# Designing a minibinder against an Oligoflexus response regulator

The surface covered by this binder was a largely hydrophobic patch on the target's helices, bordered by loops and charged side chains. The target was a response regulator from Oligoflexus, possibly a single domain of it.

Target sequence: MKRVLLIDDDPVFTSIATQACRDYGFEIESVPSLTQFKLQSLDGYDAFMVDYDLEDGTGDQVLEFLTENKIDRPVAMISATNHVEDADSTVILHPYTFVSKWQDTESFFQELQKVL

Starting binder: MSREELRRELERVKEALIEYFRRKGYRLSREEERELDREIDRIMRRGGGSAVELFDLYFAGWRIVRRRRQ

Predicted starting complex, target first:
């Protein structure tokens, strides 16, 4: 069972993910914002799921914080928008894989399992 | 979860999605809300009973929003 921190301000996605992702081997804890993320103790997590669009910042700022804190864990950058899929440049500070929210449930979890 | 439980959770997810979309500036029409109801009925007919099926409704909601950007 992998412990995953989800950074996402979407309360619907987070509620479902917390309930459902255990069937895929993930135990989800979530914070709703970049500010709350920066207050977490990061050492207990095996991986991160990061929403690109946060009310108080972007997923790039989460990646920057992970690099600054020398966290060497996989990151799935998730988004409900097309701009993340289209031409986003890799943030050199912390590698990540995009996983789109604009696909069917099976495909979404297959990609998560590959990344995380 | 039981089928009764799954239905209750799907209705809860529908209500939460409508409210969340409203806060993001996406107000669903009555027809779009009925589209969510039809998706709930489709999920129930599959006979699953797993919390993963709540994602089917979540993604259906975002497909509706995506169409508006066309």
């Amino acid at each position: 069972m992998k412990r995953v921190l989800l950074i996402d301000d979407d309360p619907v996605f987070t509620s479902i993910a917390t309930q459902a992702c255990r069937d895929y081997g993930f135990e989800i804890e979530s914070v709703p914002s970049l500010t709350q993320f920066k207050l977490q103790s990061l050492d207990g997590y095996d991986a991160f799921m990061v929403d690109y669009d946060l009310e108080d910042g972007t997923g790039d700022q989460v990646l920057e914080f992970l690099t600054e804190n020398k966290i060497d864990r996989p990151v799935a950058m998730i988004s409900a928008t097309n701009h993340v899929e289209d031409a986003d440049s890799t943030v050199i500070l912390h590698p990540y894989t995009f996983v789109s929210k604009w696909q069917d449930t099976e495909s979404f979890f297959q990609e998560l399992q590959k990344v995380l | 979860m039981s089928r009764e439980e799954l239905r209750r959770e799907l209705e809860r997810v529908k209500e939460a999605l409508i409210e969340y979309f409203r806060r993001k500036g996406y107000r669903l029409s009555r027809e779009e809300e009925r589209e969510l109801d039809r998706e709930i009925d489709r999920i129930m007919r599959r006979g699953g009973g797993s919390a993963v099926e709540l994602f089917d409704l979540y993604f259906a909601g975002w497909r509706i929003v995506r169409r508006r950007r066309q």

The binder had 70 residues in three helices. Its first helix lay along target residues D9 to I16, while its third set F55, Y58 and F59 against the region around target F13, K101 and T105. All structures and binding changes here came from computation, and none was observed experimentally. Each step altered the reference, the best design so far, and its changes were kept only if it came out ahead.

1. With V13T, R27P, S50E and E53R, predicted binding was improved. Valine had rested against target I16, whereas the more polar threonine only grazed it and V12. The other new side chains made no lasting target contact. Binder F55 gained target C21 and Y24, but binder R12 lost its hydrogen bond to target S15, so the contacts offered no clear explanation. This design became the reference.

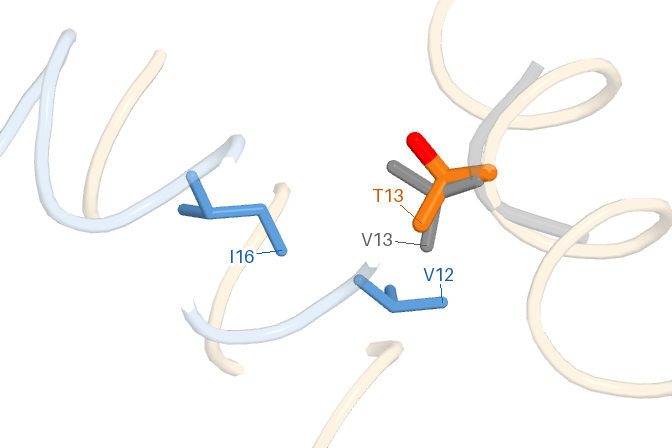
V13T is shown with the old side chain in gray, the new one in orange, and target V12 and I16 in blue. Each close-up shows one of several predicted models, with close polar atoms joined by dashes; the text goes by what most predictions agree on, which may be fewer bonds.

2. G49Y, A51V and R69M came out ahead in the prediction. Valine extended alanine's contact with target A20 to Q19, methionine settled against target W102 where arginine had only brushed T81, and Y49 found no partner. Binder R53 also gained a salt bridge to target E106, while binder R66 lost a hydrogen bond to the target W102 backbone. Added nonpolar contact and the charge pairing plausibly helped. All three changes entered the reference.

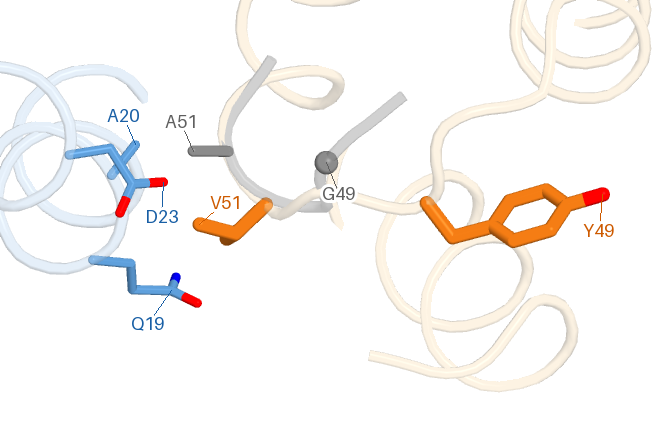
A51V and G49Y are shown with target Q19, A20 and D23.

3. V52I, R53N, L54M and F59Y were computed to be strongly unfavorable. The variant could not be placed reliably, leaving its contacts unknown. In the reference, V52 had met target Y24 and F109, R53 target E106, L54 target I16, and F59 the surface around target T105. Any of these could have been disturbed.

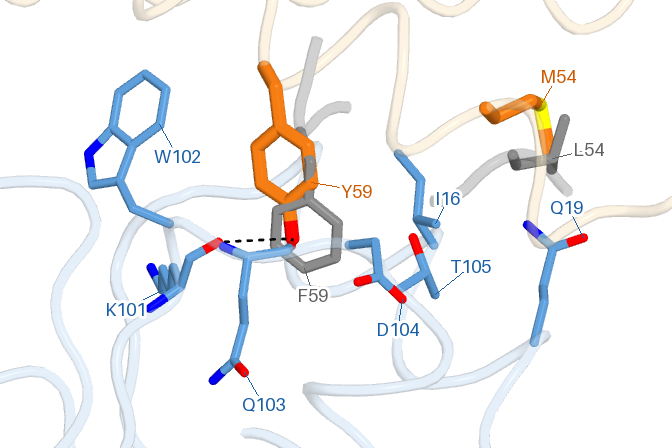
F59Y and L54M appear with target residues including I16, K101 and T105.

4. L17T, Y20L, K24F and Y58I greatly reduced predicted binding, and no dependable complex emerged. Binder L17 and Y20 had covered target D10 to V12. Binder Y58 had hydrogen-bonded to target D10 and K101 while its ring lay against V12, F13 and I16. Isoleucine has neither ring nor hydroxyl, which may have contributed.

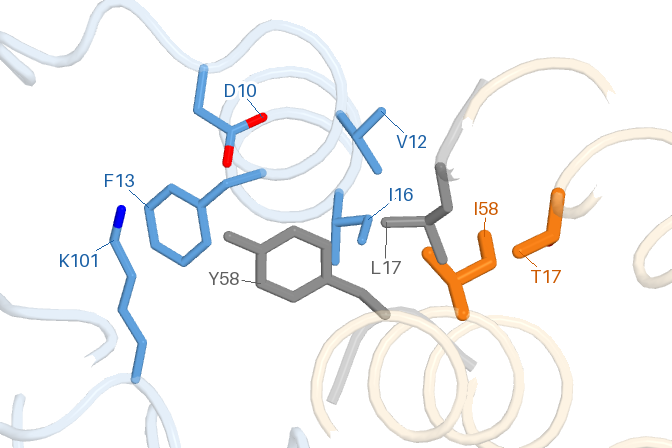
Y58I and L17T are drawn with target D10, V12, F13, I16 and K101.

5. T13V, Y20F and M44E left predicted binding essentially unchanged, so the reference stood. Valine regained firm contact with target I16, and position 44 stayed out of the interface. Phenylalanine covered target D10 and P11 as tyrosine had, suggesting that the hydroxyl at binder position 20 was dispensable.

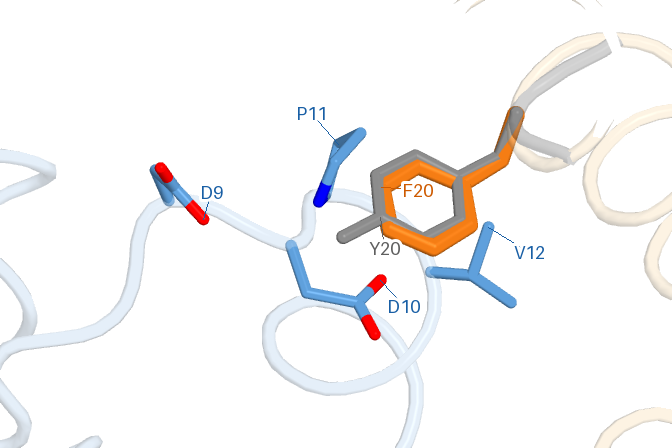
Y20F is shown with target D9, D10, P11 and V12.

6. R53Y, L54I and F59Y came out far behind in the prediction, without a trustworthy binding arrangement. R53Y removed the charge that had paired with target E106, and L54I reshaped a side chain touching target I16. F59Y added a hydroxyl that perhaps fitted poorly among target K101, D104, T105 and F108, though, as in step 3, its effect was not isolated.

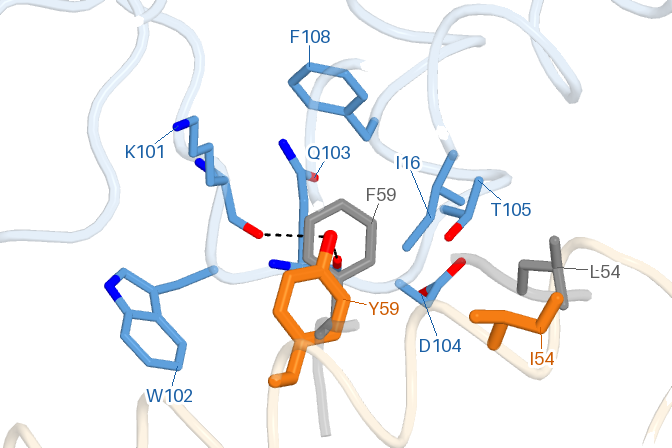
F59Y and L54I appear with target residues including I16, K101, T105 and F108.

7. V51Y, F55V, D56Y and R66F were expected to reduce affinity sharply, and the binder's position became uncertain. F55 had occupied a mostly nonpolar pocket formed by target F13, I16, A17, A20, T105 and F109, which valine was probably too small to fill. D56Y also replaced a hydrogen-bond partner of target T105 with a bulky ring.

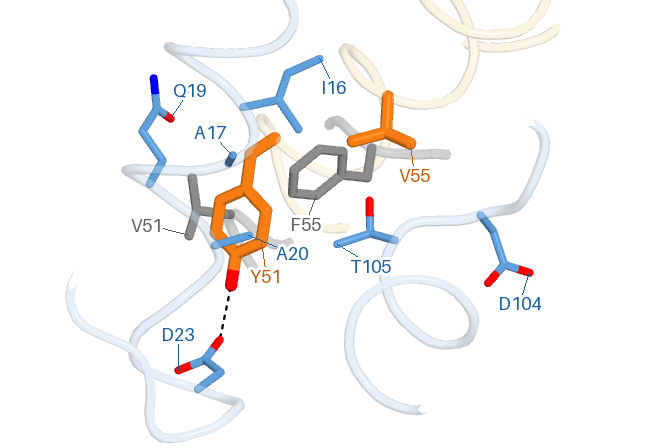
F55V and V51Y are drawn with target residues including I16, A20 and T105.

8. For F55Y, Y58L, F59E and M69T, predicted binding was greatly reduced, with no reliable complex to inspect. These changes replaced the central aromatic residues together, along with the methionine on target W102. A hydroxyl in the nonpolar pocket and a negative charge near target D104 were both plausible penalties.

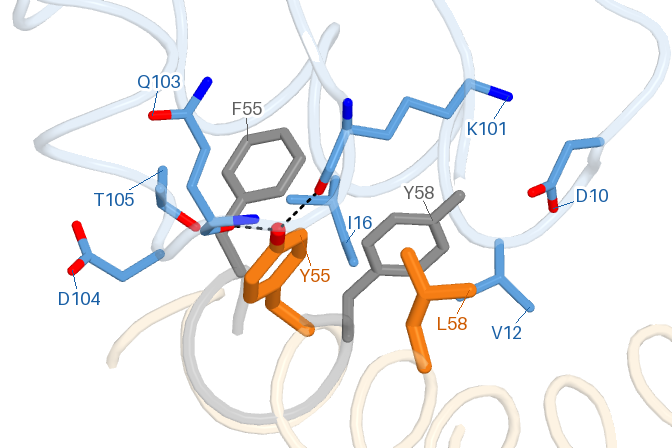
F55Y and Y58L are shown with target residues including D10, I16, K101 and T105.

9. A16N, L54F, D56E and Y58L were computed to be highly unfavorable. The new contacts could not be assigned, but leucine could not have supplied the side-chain hydrogen bonds that Y58 made to target D10 and K101. Extra bulk beside target I16, or a longer acid beside target T105, might also have mattered.

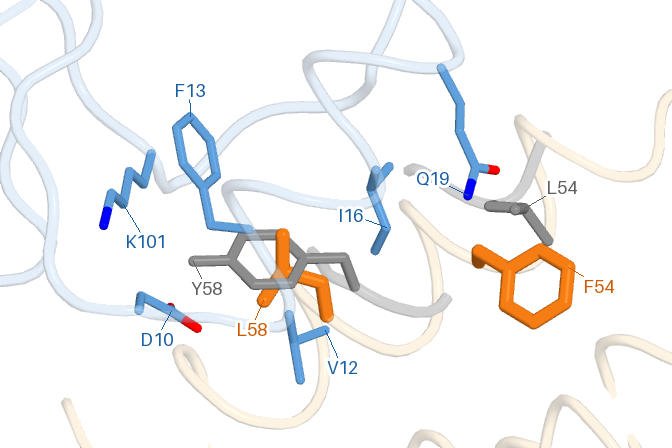
Y58L and L54F appear with target residues including D10, F13, I16 and K101.

10. A16L, R53Y, F55L and F59W fell far behind in the prediction. L55 stayed in the pocket but no longer reached target A17 and A20. W59 kept target K101 but traded D104, T105 and F108 for A80 and W102. The salt bridge from position 53 disappeared, as did binder Y58's hydrogen bond to target K101. The core apparently depended on shape as well as hydrophobicity.

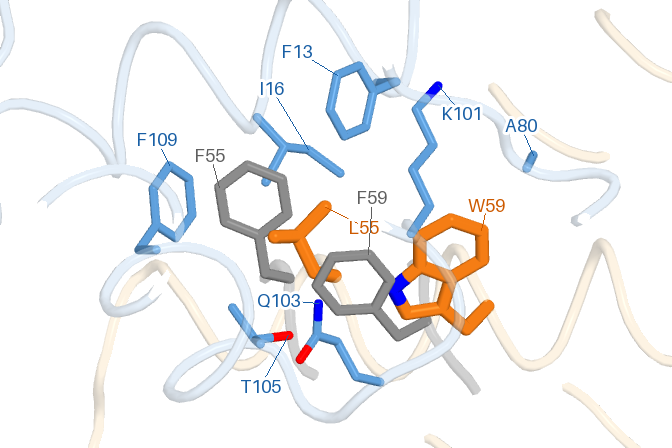
F55L and F59W are drawn with target residues including F13, I16, A80 and K101.

11. K24Y, R53S and M69F were expected to reduce affinity. None of the new side chains held a target contact. K24 had only skimmed target D9, so the likelier costs were the lost salt bridge to target E106 and the lost contact with target W102, which phenylalanine did not maintain despite being nonpolar.

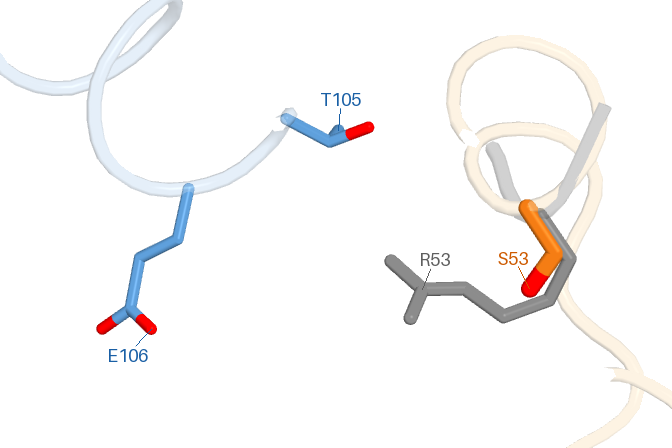
R53S is shown with target T105 and E106.

12. V51L, D56Y and Q70Y lowered predicted binding substantially, leaving the binder without a credible placement. V51 had fitted against target Q19 and A20, and D56 had hydrogen-bonded to target T105, while Q70 had been peripheral. Larger side chains at 51 and 56 may have crowded the interface.

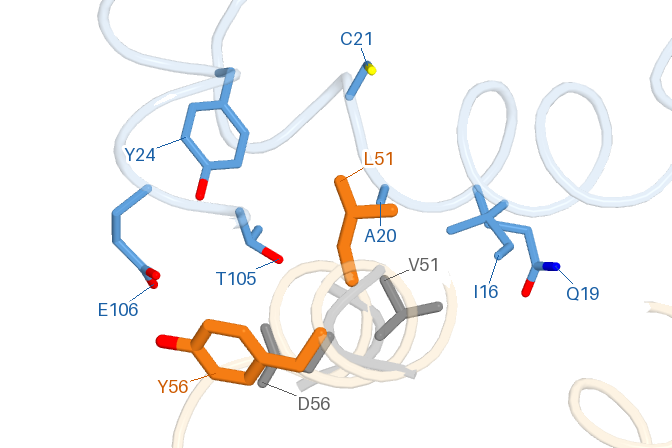
V51L and D56Y, laid onto the earlier design's pose, appear with target residues including Q19, A20, T105 and E106.

13. With L6F, V51I, R53E and M69Q, predicted binding was reduced. Isoleucine preserved the contacts with target Q19 and A20, and position 6 remained outside the interface. Glutamate, however, could not pair with target E106, and glutamine let go of target W102. Those losses probably contributed, perhaps alongside repulsion as binder E50 approached target D23.

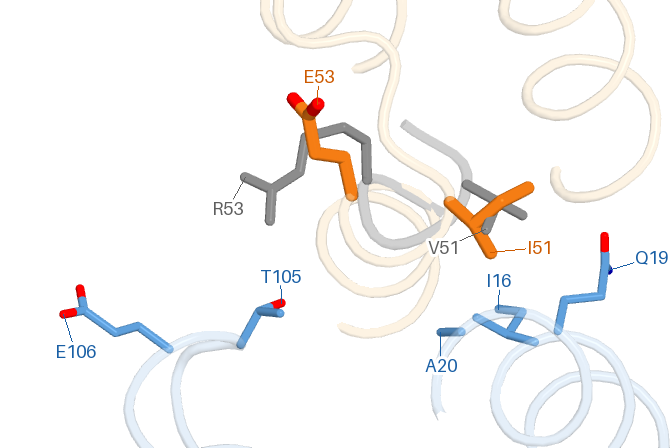
V51I and R53E are drawn with target I16, Q19, A20, T105 and E106.

14. A16L, R53H and R66P were computed to be very unfavorable. Position 16 still only grazed target V12. Histidine did not sustain the salt bridge to target E106, and proline gave up arginine's contact with target W102. Proline may also have distorted the third helix, consistent with binder Y58 losing its hold on target K101.

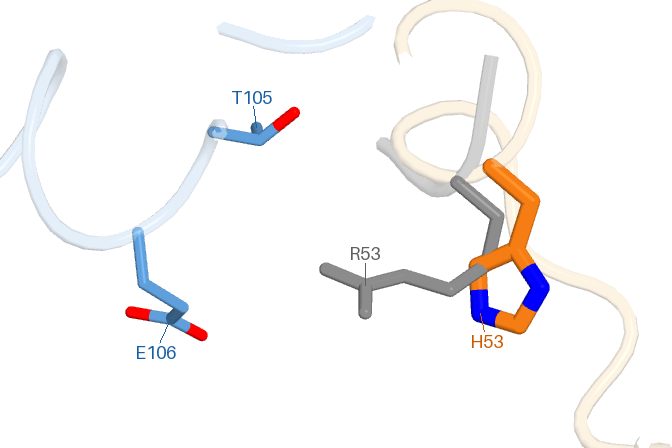
R53H appears with target T105 and E106.

15. Y20F, E33R, R53E and F55L came out far behind in the prediction. F20 retained target D10 and P11, and position 33 had no partner. Leucine again fell short of target A17 and A20, position 53 lost target E106, and binder M69 slipped off target W102. A new salt bridge from binder K24 to target D9 apparently could not compensate.

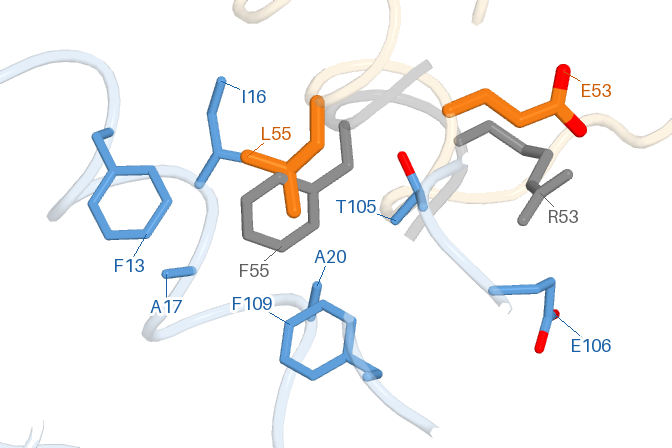
F55L and R53E are shown with target residues including F13, A17, A20 and E106.

16. T13V, R53E and M69Q were expected to reduce affinity greatly. Valine recovered target I16, but the other two positions lost target E106 and W102, as in step 13. Binder D56 also lost its backbone hydrogen bond with target T105, and binder Y58 its packing against target K101, which might explain the larger drop here.

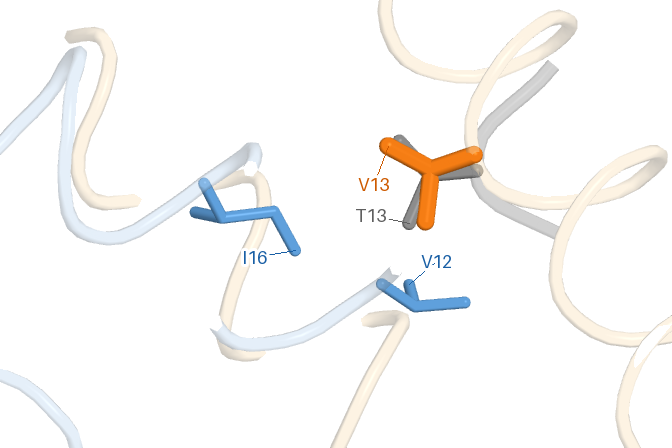
T13V is drawn with target V12 and I16.

The best design overall came from step 2 and carried V13T, R27P, G49Y, S50E, A51V, E53R and R69M. Its predicted binding was greatly improved over the start, and its interface was modelled with confidence.

Final binder: MSREELRRELERTKEALIEYFRRKGYPLSREEERELDREIDRIMRRGGYEVVRLFDLYFAGWRIVRRRMQ

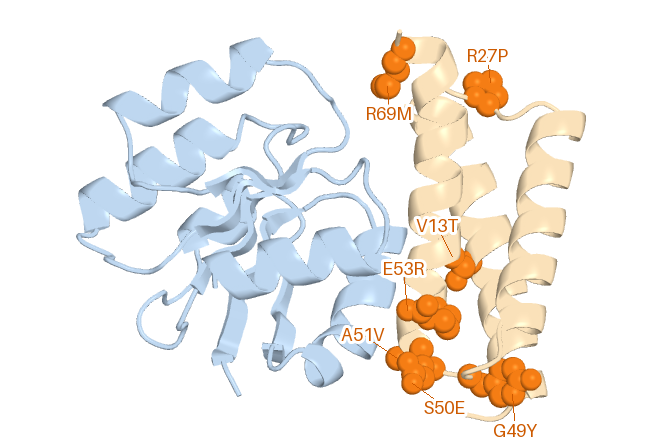
The final complex shows the target in pale blue and the binder in pale orange, with side chains that differ from the start as orange spheres.

Against this target, the predictions favored an aromatic core on the binder's third helix: F55 filling the pocket around target F13, I16 and F109, Y58 hydrogen-bonding to target D10 and K101, and F59 lying against target T105 and F108. Around it they favored compact aliphatic residues at binder positions 51, 52 and 54, and aspartate at 56 for target T105. At the rim, binder R53 and R46 paired with target E106, binder R66 and M69 covered target W102, and either tyrosine or phenylalanine served at binder position 20.

The predictions disfavored variants that resized the core aromatics or made them more polar, enlarged D56, replaced R53 or M69, or put proline in the third helix. Because changes always came in groups, these preferences remained inferences about the individual positions.